Substitutions in a nanobody against a bacterial four-helix bundle protein

A tyrosine stands out from the helical face of this bacterial four-helix bundle protein, with a cluster of acidic side chains just along the helix. The binder is a nanobody, and both chains are numbered sequentially rather than by an antibody scheme. All structures and binding effects here are computed estimates that no experiment has tested.

Target sequence: MNYQSYKDLDIYKKAHKLAIEIHELSFKLPKFEMYEEGNQIRRSSKSVTSNIVEGFGRRRYKAEFVRFLTYSLASCDETRDHLDTLFETKSLKDKDKHGYFCEEYDHLGEMITNFIKSVELGHKTRIEDRVVNHKFLEGLWLKK

Starting nanobody: EVQLVESGGGLVQAGGSLRLSCVASGIPSSKLSIAWYRQPPGNERDWVATIIRNLKLYADSVKGRFTVSRDNAKNTLYLQMNSLEPEDTATYYCWDIQRGIWGQGTLVTVSS

Predicted starting complex, target first:
Amino acid sequence: MNYQSYKDLDIYKKAHKLAIEIHELSFKLPKFEMYEEGNQIRRSSKSVTSNIVEGFGRRRYKAEFVRFLTYSLASCDETRDHLDTLFETKSLKDKDKHGYFCEEYDHLGEMITNFIKSVELGHKTRIEDRVVNHKFLEGLWLKK
Amino acid sequence: EVQLVESGGGLVQAGGSLRLSCVASGIPSSKLSIAWYRQPPGNERDWVATIIRNLKLYADSVKGRFTVSRDNAKNTLYLQMNSLEPEDTATYYCWDIQRGIWGQGTLVTVSS
């Protein structure tokens, strides 16, 4: 039997992996960043995942699902901005690490954006319509 | 410090139009993700529309009548409201999704 959970979502898998990596990065920043932008980036990166989980729990209702996915996307953009600020202030000096995280969060943002578009297109308010547009709905929205 | 100030509310006849403004300070509007909410008298706050990146999302009740937009030169987000109905009467708020900051609201009254 296939398990159907938020852990099966590619946006969750990528966001979760990156949140752990950001957590580890934040403790390698200058000590003052522990309680400043290092703290902020830990919070924003983890908010990407928590908002995906919250949205998934409400996935039966299109507006609620999309609402929390937009919160997740906003947190993704916030994290991306923290990476640039940390690099530009020289708290994050490693150019390769900065480049890596920026590319990964840019990709994650595209994935979340495309997922929102797919929910908007594929989600219907009536069960008959959901069956017709079922590629997101198999086992999730119609299970009773 | 990020601050949001709404304006443009007022009294309008059914079928009319208004444009609400949400002026941001403390952050460029190009980096701002905004949701518009409304609170009808004596009721809870309802989601109306969202603008994030190039996505524009609308509640079913306003789809086709309301449009969100961004003017980065003026650091302002707009809610264009057309074909207004008495049920659109509410205080309208802009809300910074990232920071959880609300504006003070602007009252829209639609008379029949």
């Amino acid at each position: 039997m296939n398990y159907q959970s938020y852990k099966d979502l590619d946006i969750y898998k990528k966001a979760h992996k990156l949140a752990i990596e950001i957590h580890e990065l934040s403790f390698k920043l200058p000590k003052f960043e522990m309680y400043e932008e290092g703290n902020q980036i830990r919070r924003s990166s983890k908010s990407v995942t928590s908002n995906i989980v919250e949205g998934f729990g409400r996935r039966r209702y299109k507006a609620e699902f999309v609402r929390f996915l937009t919160y997740s996307l906003a947190s993704c953009d916030e994290t991306r901005d923290h990476l640039d600020t940390l690099f530009e202030t020289k708290s994050l000096k490693d150019k390769d690490k900065h480049g890596y995280f920026c590319e990964e969060y840019d990709h994650l943002g595209e994935m979340i954006t495309n997922f929102i578009k797919s929910v908007e297109l594929g989600h219907k308010t009536r069960i008959e319509d959901r069956v017709v547009n079922h590629k997101f709905l198999e086992g999730l929205w119609l299970k009773k | 410090e990020v601050q949001l100030v709404e304006s443009g509310g007022g009294l309008v006849q059914a079928g009319g139009s208004l444009r609400l403004s949400c002026v941001a300070s403390g952050i460029p509007s190009s980096k701002l993700s905004i949701a518009w909410y409304r609170q009808p008298p004596g009721n809870e706050r309802d989601w109306v529309a969202t603008i994030i990146r190039n996505l524009k999302l609308y509640a079913d009740s306003v789809k086709g009548r309301f449009t969100v937009s961004r003017d980065n030169a003026k650091n302002t987000l707009y809610l264009q409201m057309n074909s207004l109905e008495p049920e659109d009467t509410a205080t309208y708020y802009c809300w910074d999704i990232q920071r959880g900051i609300w504006g003070q609201g602007t009252l829209v009254t639609v008379s029949s």

Substitutions are always in the binder, and each mutant is built on the running best, initially the starting nanobody.

1. Problem: In CDR2, L55 rests on target T113, I116 and K117. In CDR3, I97 meets target Y71, and Q98 hydrogen-bonds to the backbone of target A74. Is L55I/I97L/Q98R a weaker or stronger predicted partner? Solution: Apparently neither, so it is set aside. I55 loses K117 and L97 adds T70. R98 trades the hydrogen bond for packing on A74, D77 and E78, so gains and losses may cancel.

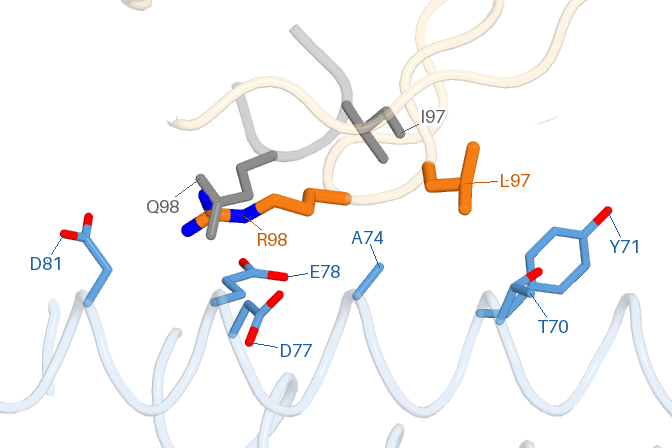
Q98R and I97L near target Y71, A74 and E78, with old side chains gray, new ones orange and target residues blue. Dashes in these pictures mark polar contacts in a single prediction; the text counts only contacts that most of the models share.

2. Problem: L57 in CDR2 leans on target E120, with L55 and Q98 placed as before. Does L55I/L57V/Q98R weaken or strengthen the modelled association? Solution: It strengthens it and becomes the running best. V57 packs on target V66 and T70, and R98 forms a salt bridge with D81. The binder's framework joins in, with Y37 hydrogen-bonding to target R67 and W47 packing on A63 and R67. The shorter residue at 57 may allow closer seating, though it is not tested alone.

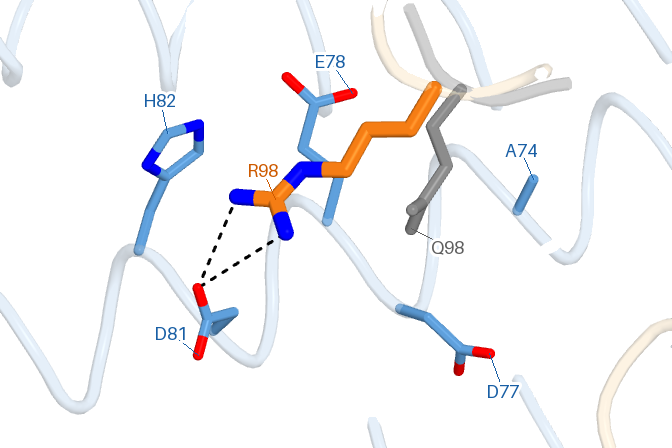
Q98R beside target D77, E78 and D81.

3. Problem: I97 packs on target Y71 and A74, while P28 (CDR1), N54 (CDR2) and G100 (CDR3) have no lasting contacts. Is P28I/N54D/I97L/G100H predicted to outperform the running best? Solution: Yes, and all four substitutions carry forward. D54 pairs with target K117 and H100 hydrogen-bonds to E78, while L97 keeps the same neighbors and I28 stays unengaged. The added polar pairings plausibly account for the gain.

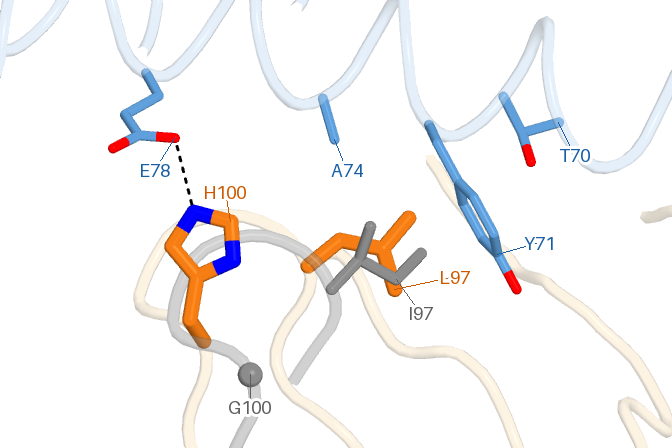
I97L and G100H near target Y71, A74 and E78.

4. Problem: V57 sits on target V66 and T70, and L97 on Y71 and A74. Claim: V57L/L97I is a better predicted binder. Agree or disagree? Solution: Disagree; it fares far worse. L57 also reaches E120, I97 keeps its partners, and binder R53 gains a hydrogen bond to target T113. However, binder Y37 loses target R67, and W47 loses A63. Leucine's extra length may prop the framework away.

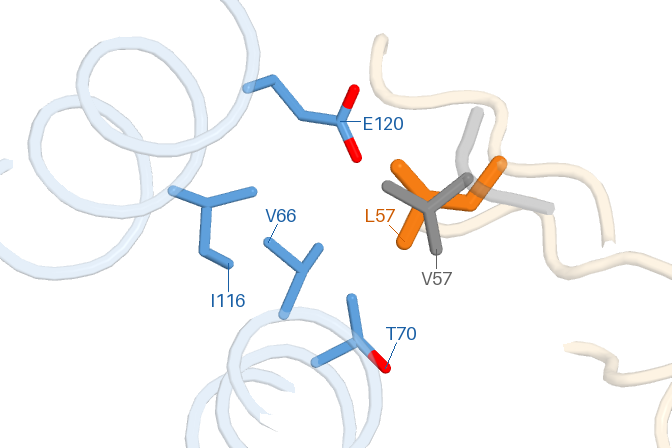
V57L near target V66, T70 and E120.

5. Problem: A35 in CDR1 grazes target Y71, and I52 in CDR2 covers T70, L73 and A74. Does A35G/I52D make the modelled association less stable? Solution: Yes, much less. G35 makes no lasting contact, and D52 keeps only T70 while approaching the like charge of D77. Binder Y37, R53 and D54 lose target R67, G109 and K117 respectively, although V57 gains A63. Repulsion and lost hydrophobic packing are likely causes.

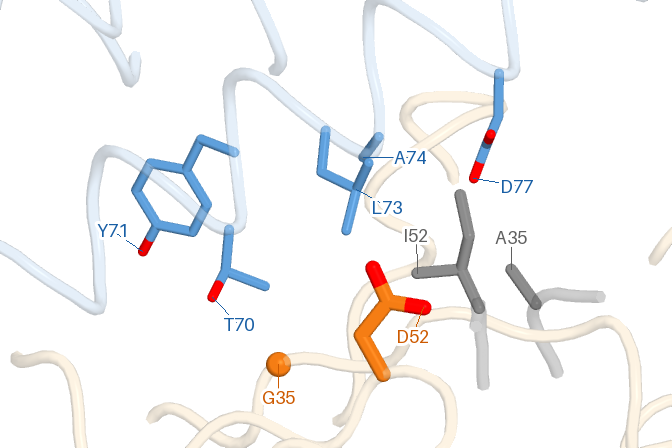
I52D and A35G near target Y71, L73 and D77.

6. Problem: R53 in CDR2 packs on target L73 and G109 and pairs with D77. I55 touches target T113 and I116, R98 meets D77 and D81, and H100 bonds to E78. Is R53K/I55T/R98G/H100D a weaker or stronger predicted partner? Solution: Far weaker, it appears, with no reliable binding position. Removing an arginine and adding an acid beside the acidic cluster probably spoils the charge match.

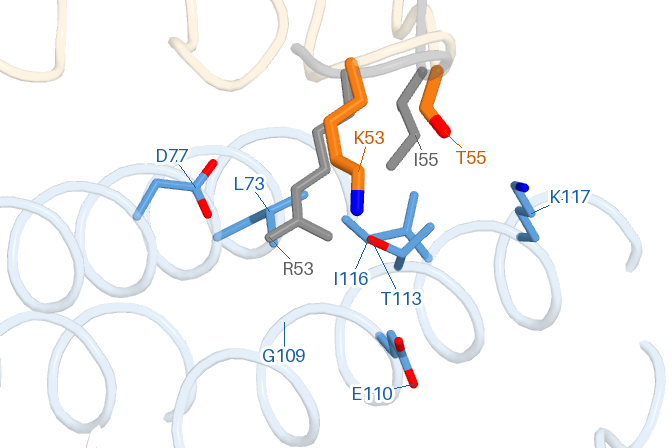
R53K and I55T, laid onto the earlier design's pose, near target D77, T113 and I116.

7. Problem: I55 contacts target T113 and I116, while Y58 in CDR2 only brushes A63. Does I55V/Y58W weaken or strengthen the modelled association? Solution: It does neither, and the running best stands. V55 keeps T113 but loses I116, and W58 remains marginal. Both positions seem to tolerate these conservative changes.

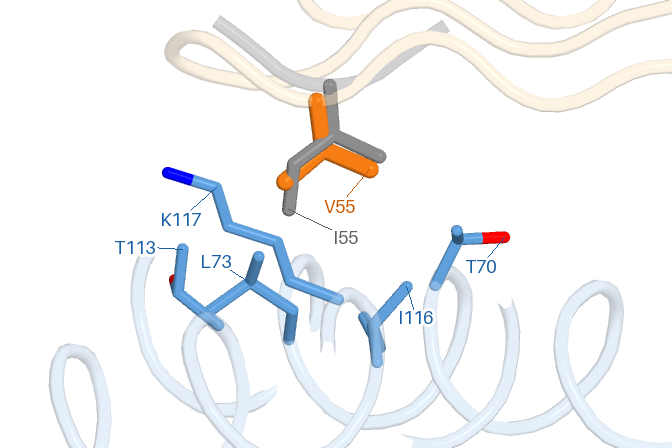
I55V near target T113 and I116.

8. Problem: I52 lies against target T70, L73 and A74, whereas A59 in CDR2 has no regular partner. Is I52L/A59I predicted to outperform the running best? Solution: No, it underperforms badly. L52 retains those neighbors and I59 finds none, yet binder D54 loses target K117, and V57 loses T70. Either substitution might shift CDR2, but their own contacts do not explain the drop.

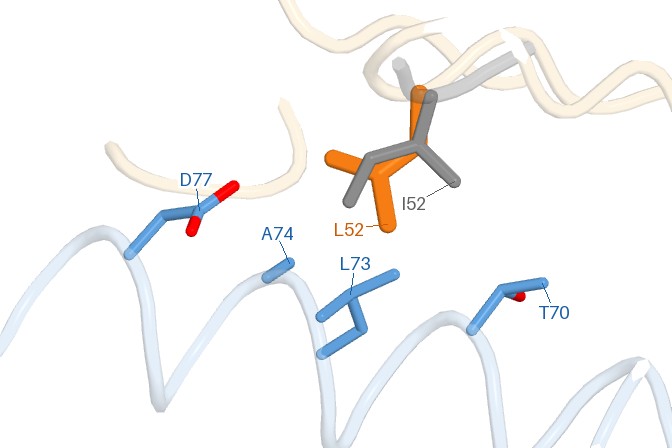
I52L against target T70, L73 and A74.

9. Problem: A35 skims target Y71, R53 pairs with D77, and L97 packs on Y71 and A74. Claim: A35Y/R53K/L97K is a better predicted binder. Agree or disagree? Solution: Disagree; it does far worse, and its placement is uncertain. A bulky ring and a charged lysine may both fit poorly around Y71, and R53K could contribute too.

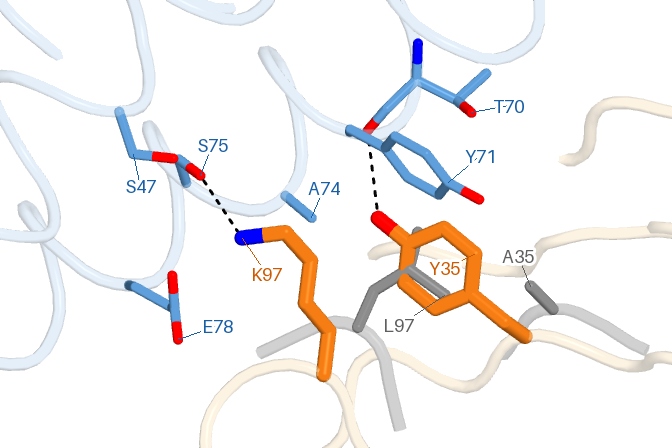
L97K and A35Y near target Y71 and A74.

10. Problem: R53, R98 and H100 engage target D77, D81 and E78 respectively, and L97 lies on Y71. Does R53D/L97M/R98D/H100G make the modelled association less stable? Solution: Yes, by a wide margin, and no trustworthy arrangement emerges. Aspartates in place of both arginines would turn attraction to the acidic cluster into repulsion. Methionine's own effect cannot be separated.

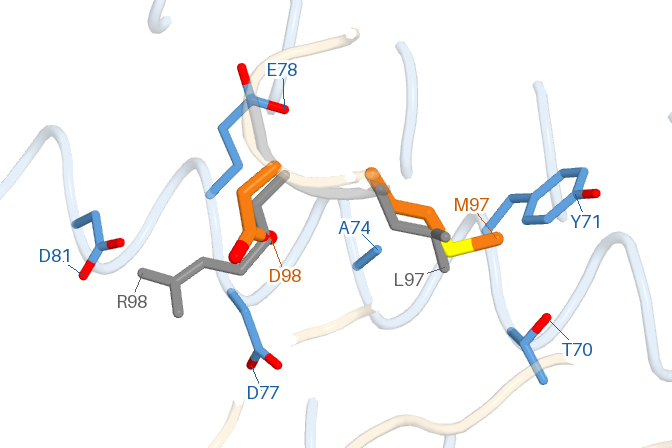
R98D and L97M, laid onto the earlier design's pose, near target Y71, D77 and D81.

11. Problem: T50 in CDR2 touches target T70, I52 covers T70, L73 and A74, and L97 meets Y71 and A74. Is T50L/I52K/L97H a weaker or stronger predicted partner? Solution: Much weaker, it appears, without a dependable docking position. Lysine and histidine bring polar groups onto a largely nonpolar patch, and leucine may crowd T70.

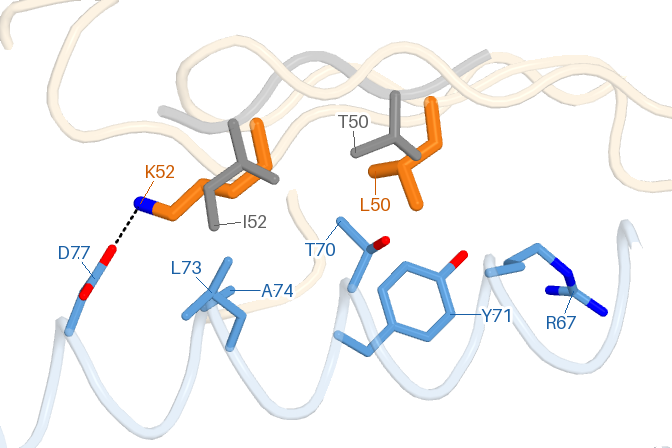
I52K and T50L near target T70, L73 and A74.

12. Problem: Y58 brushes target A63, L97 packs on Y71 and A74, and R98 and H100 engage the acidic cluster. Does Y58K/L97S/R98Q/H100L weaken or strengthen the modelled association? Solution: It weakens it greatly, leaving the binder's position unresolved. CDR3 probably gives up too much at once: hydrophobic bulk, a positive charge and a hydrogen-bonding side chain.

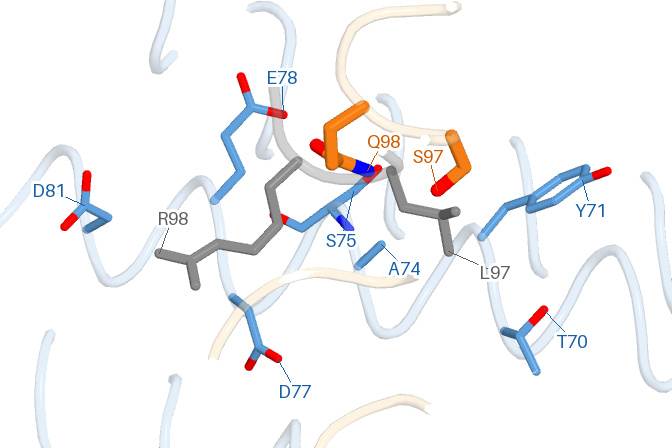
R98Q and L97S near target Y71, D77 and D81.

13. Problem: R53 touches target L73, G109 and D77, V57 sits on V66 and T70, and Y58 grazes A63. Is R53K/V57L/Y58F predicted to outperform the running best? Solution: No, it falls far short, with no convincing fit. Lysine keeps the charge but lacks arginine's broad, flat tip, and leucine may again be too long at 57.

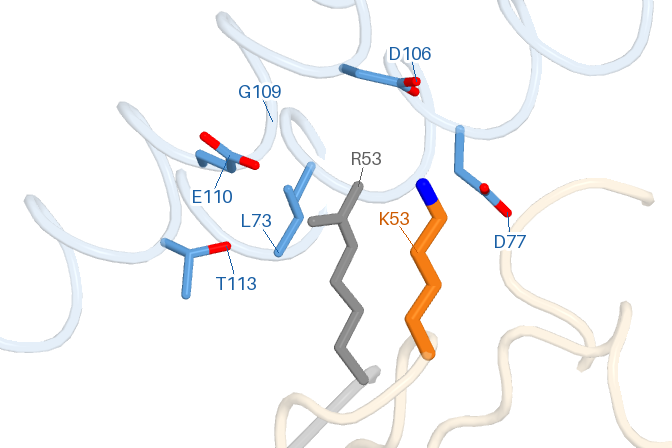
R53K near target L73, D77 and G109.

14. Problem: T50 rests on target T70, R53 pairs with D77, and L97 covers Y71 and A74. Claim: T50A/R53K/L97E is a better predicted binder. Agree or disagree? Solution: Disagree; it is far poorer and cannot be placed reliably. Alanine offers T70 less surface, and glutamate puts a negative charge on nonpolar ground near the target's acids. Any of the three could be responsible.

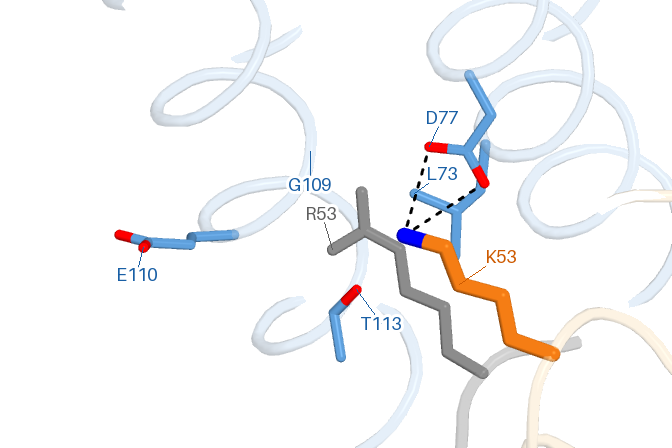
R53K beside target L73, D77 and T113.

15. Problem: I52 and R53 both touch target L73, R53 also meets G109 and D77, and A59 is unengaged. Does I52L/R53K/A59L make the modelled association less stable? Solution: Yes, far less. L52 keeps its neighbors and L59 has none. K53 preserves the D77 salt bridge but loses L73 and G109, suggesting that arginine supplies packing as well as charge. Binder D54, I55 and V57 lose target K117, T113 and T70 respectively, while V57 gains A63, so CDR2 may have shifted.

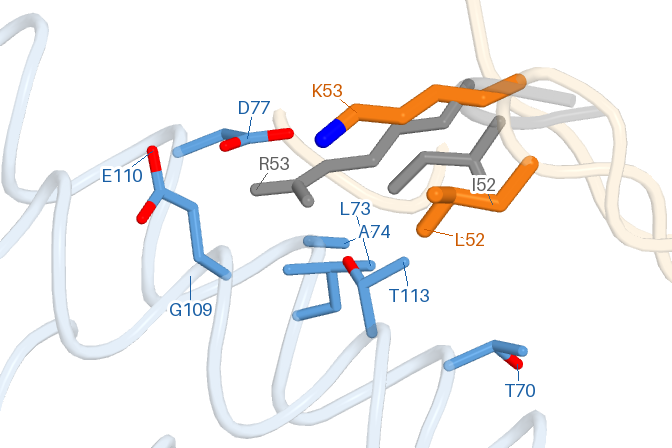
I52L and R53K near target L73, D77 and G109.

16. Problem: K31 in CDR1 originally paired with target D81 but now has no lasting contact, and V57 packs on V66 and T70. Is K31S/V57A a weaker or stronger predicted partner? Solution: Stronger, it appears, and both substitutions are kept. S31 is unengaged, and A57 only brushes V66, T70 and E120. New contacts do not explain the gain. Less bulk at 57 may ease the fit, in line with the valine and leucine mutants, but K31S could also matter.

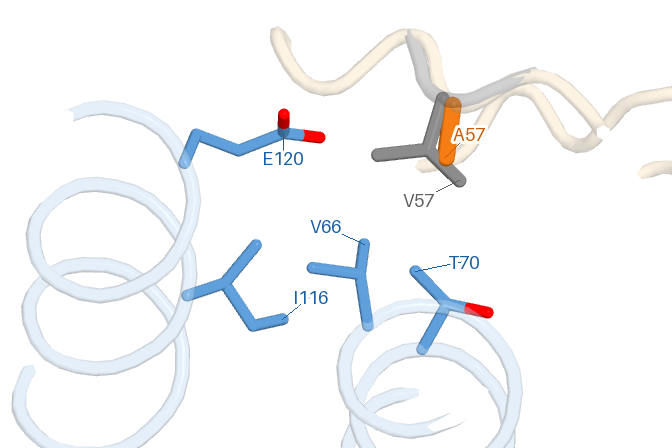
V57A near target V66, T70 and E120.

Mutant 16 is the overall best, predicted to bind far better than the start through a confidently modelled interface. It carries P28I/K31S/N54D/L55I/L57A/I97L/Q98R/G100H.

Final nanobody: EVQLVESGGGLVQAGGSLRLSCVASGIISSSLSIAWYRQPPGNERDWVATIIRDIKAYADSVKGRFTVSRDNAKNTLYLQMNSLEPEDTATYYCWDLRRHIWGQGTLVTVSS

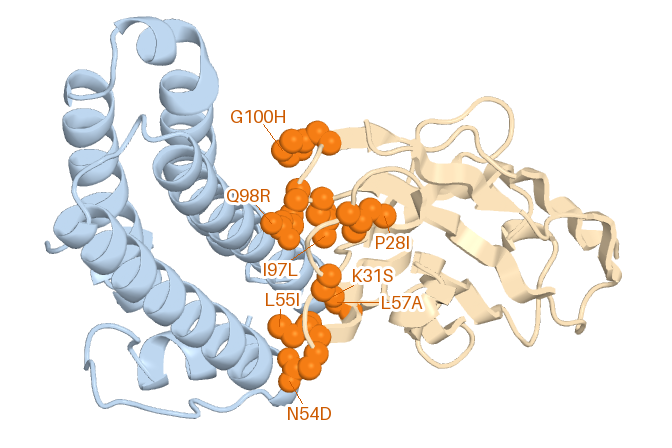
The final complex, with the target pale blue, the binder pale orange and side chains that differ from the start as orange spheres.

The predictions favor covering target T70, Y71, L73 and A74 with binder T50 and the hydrophobic I52, W95 and L97. They also favor close framework contact, with binder W47 on target A63 and R67, and Y37 hydrogen-bonding to R67 and Y71.

The target's acids appear to want basic or hydrogen-bonding partners. Binder R53 pairs with D77, H100 bonds to E78, and R98 finally packs on A74 and D77 without its earlier bridge to D81. On the neighboring helix, target K117 suits an acid at binder 54, and T113 suits a branched hydrophobic residue at 55. Binder 57 seems best kept small.

The predictions disfavor acids facing the acidic cluster, polar replacements at binder 52 or 97, and lysine at 53. Leucine at 52 together with a larger residue at 59 also fares poorly. Since every mutant combines substitutions, these preferences remain inferences.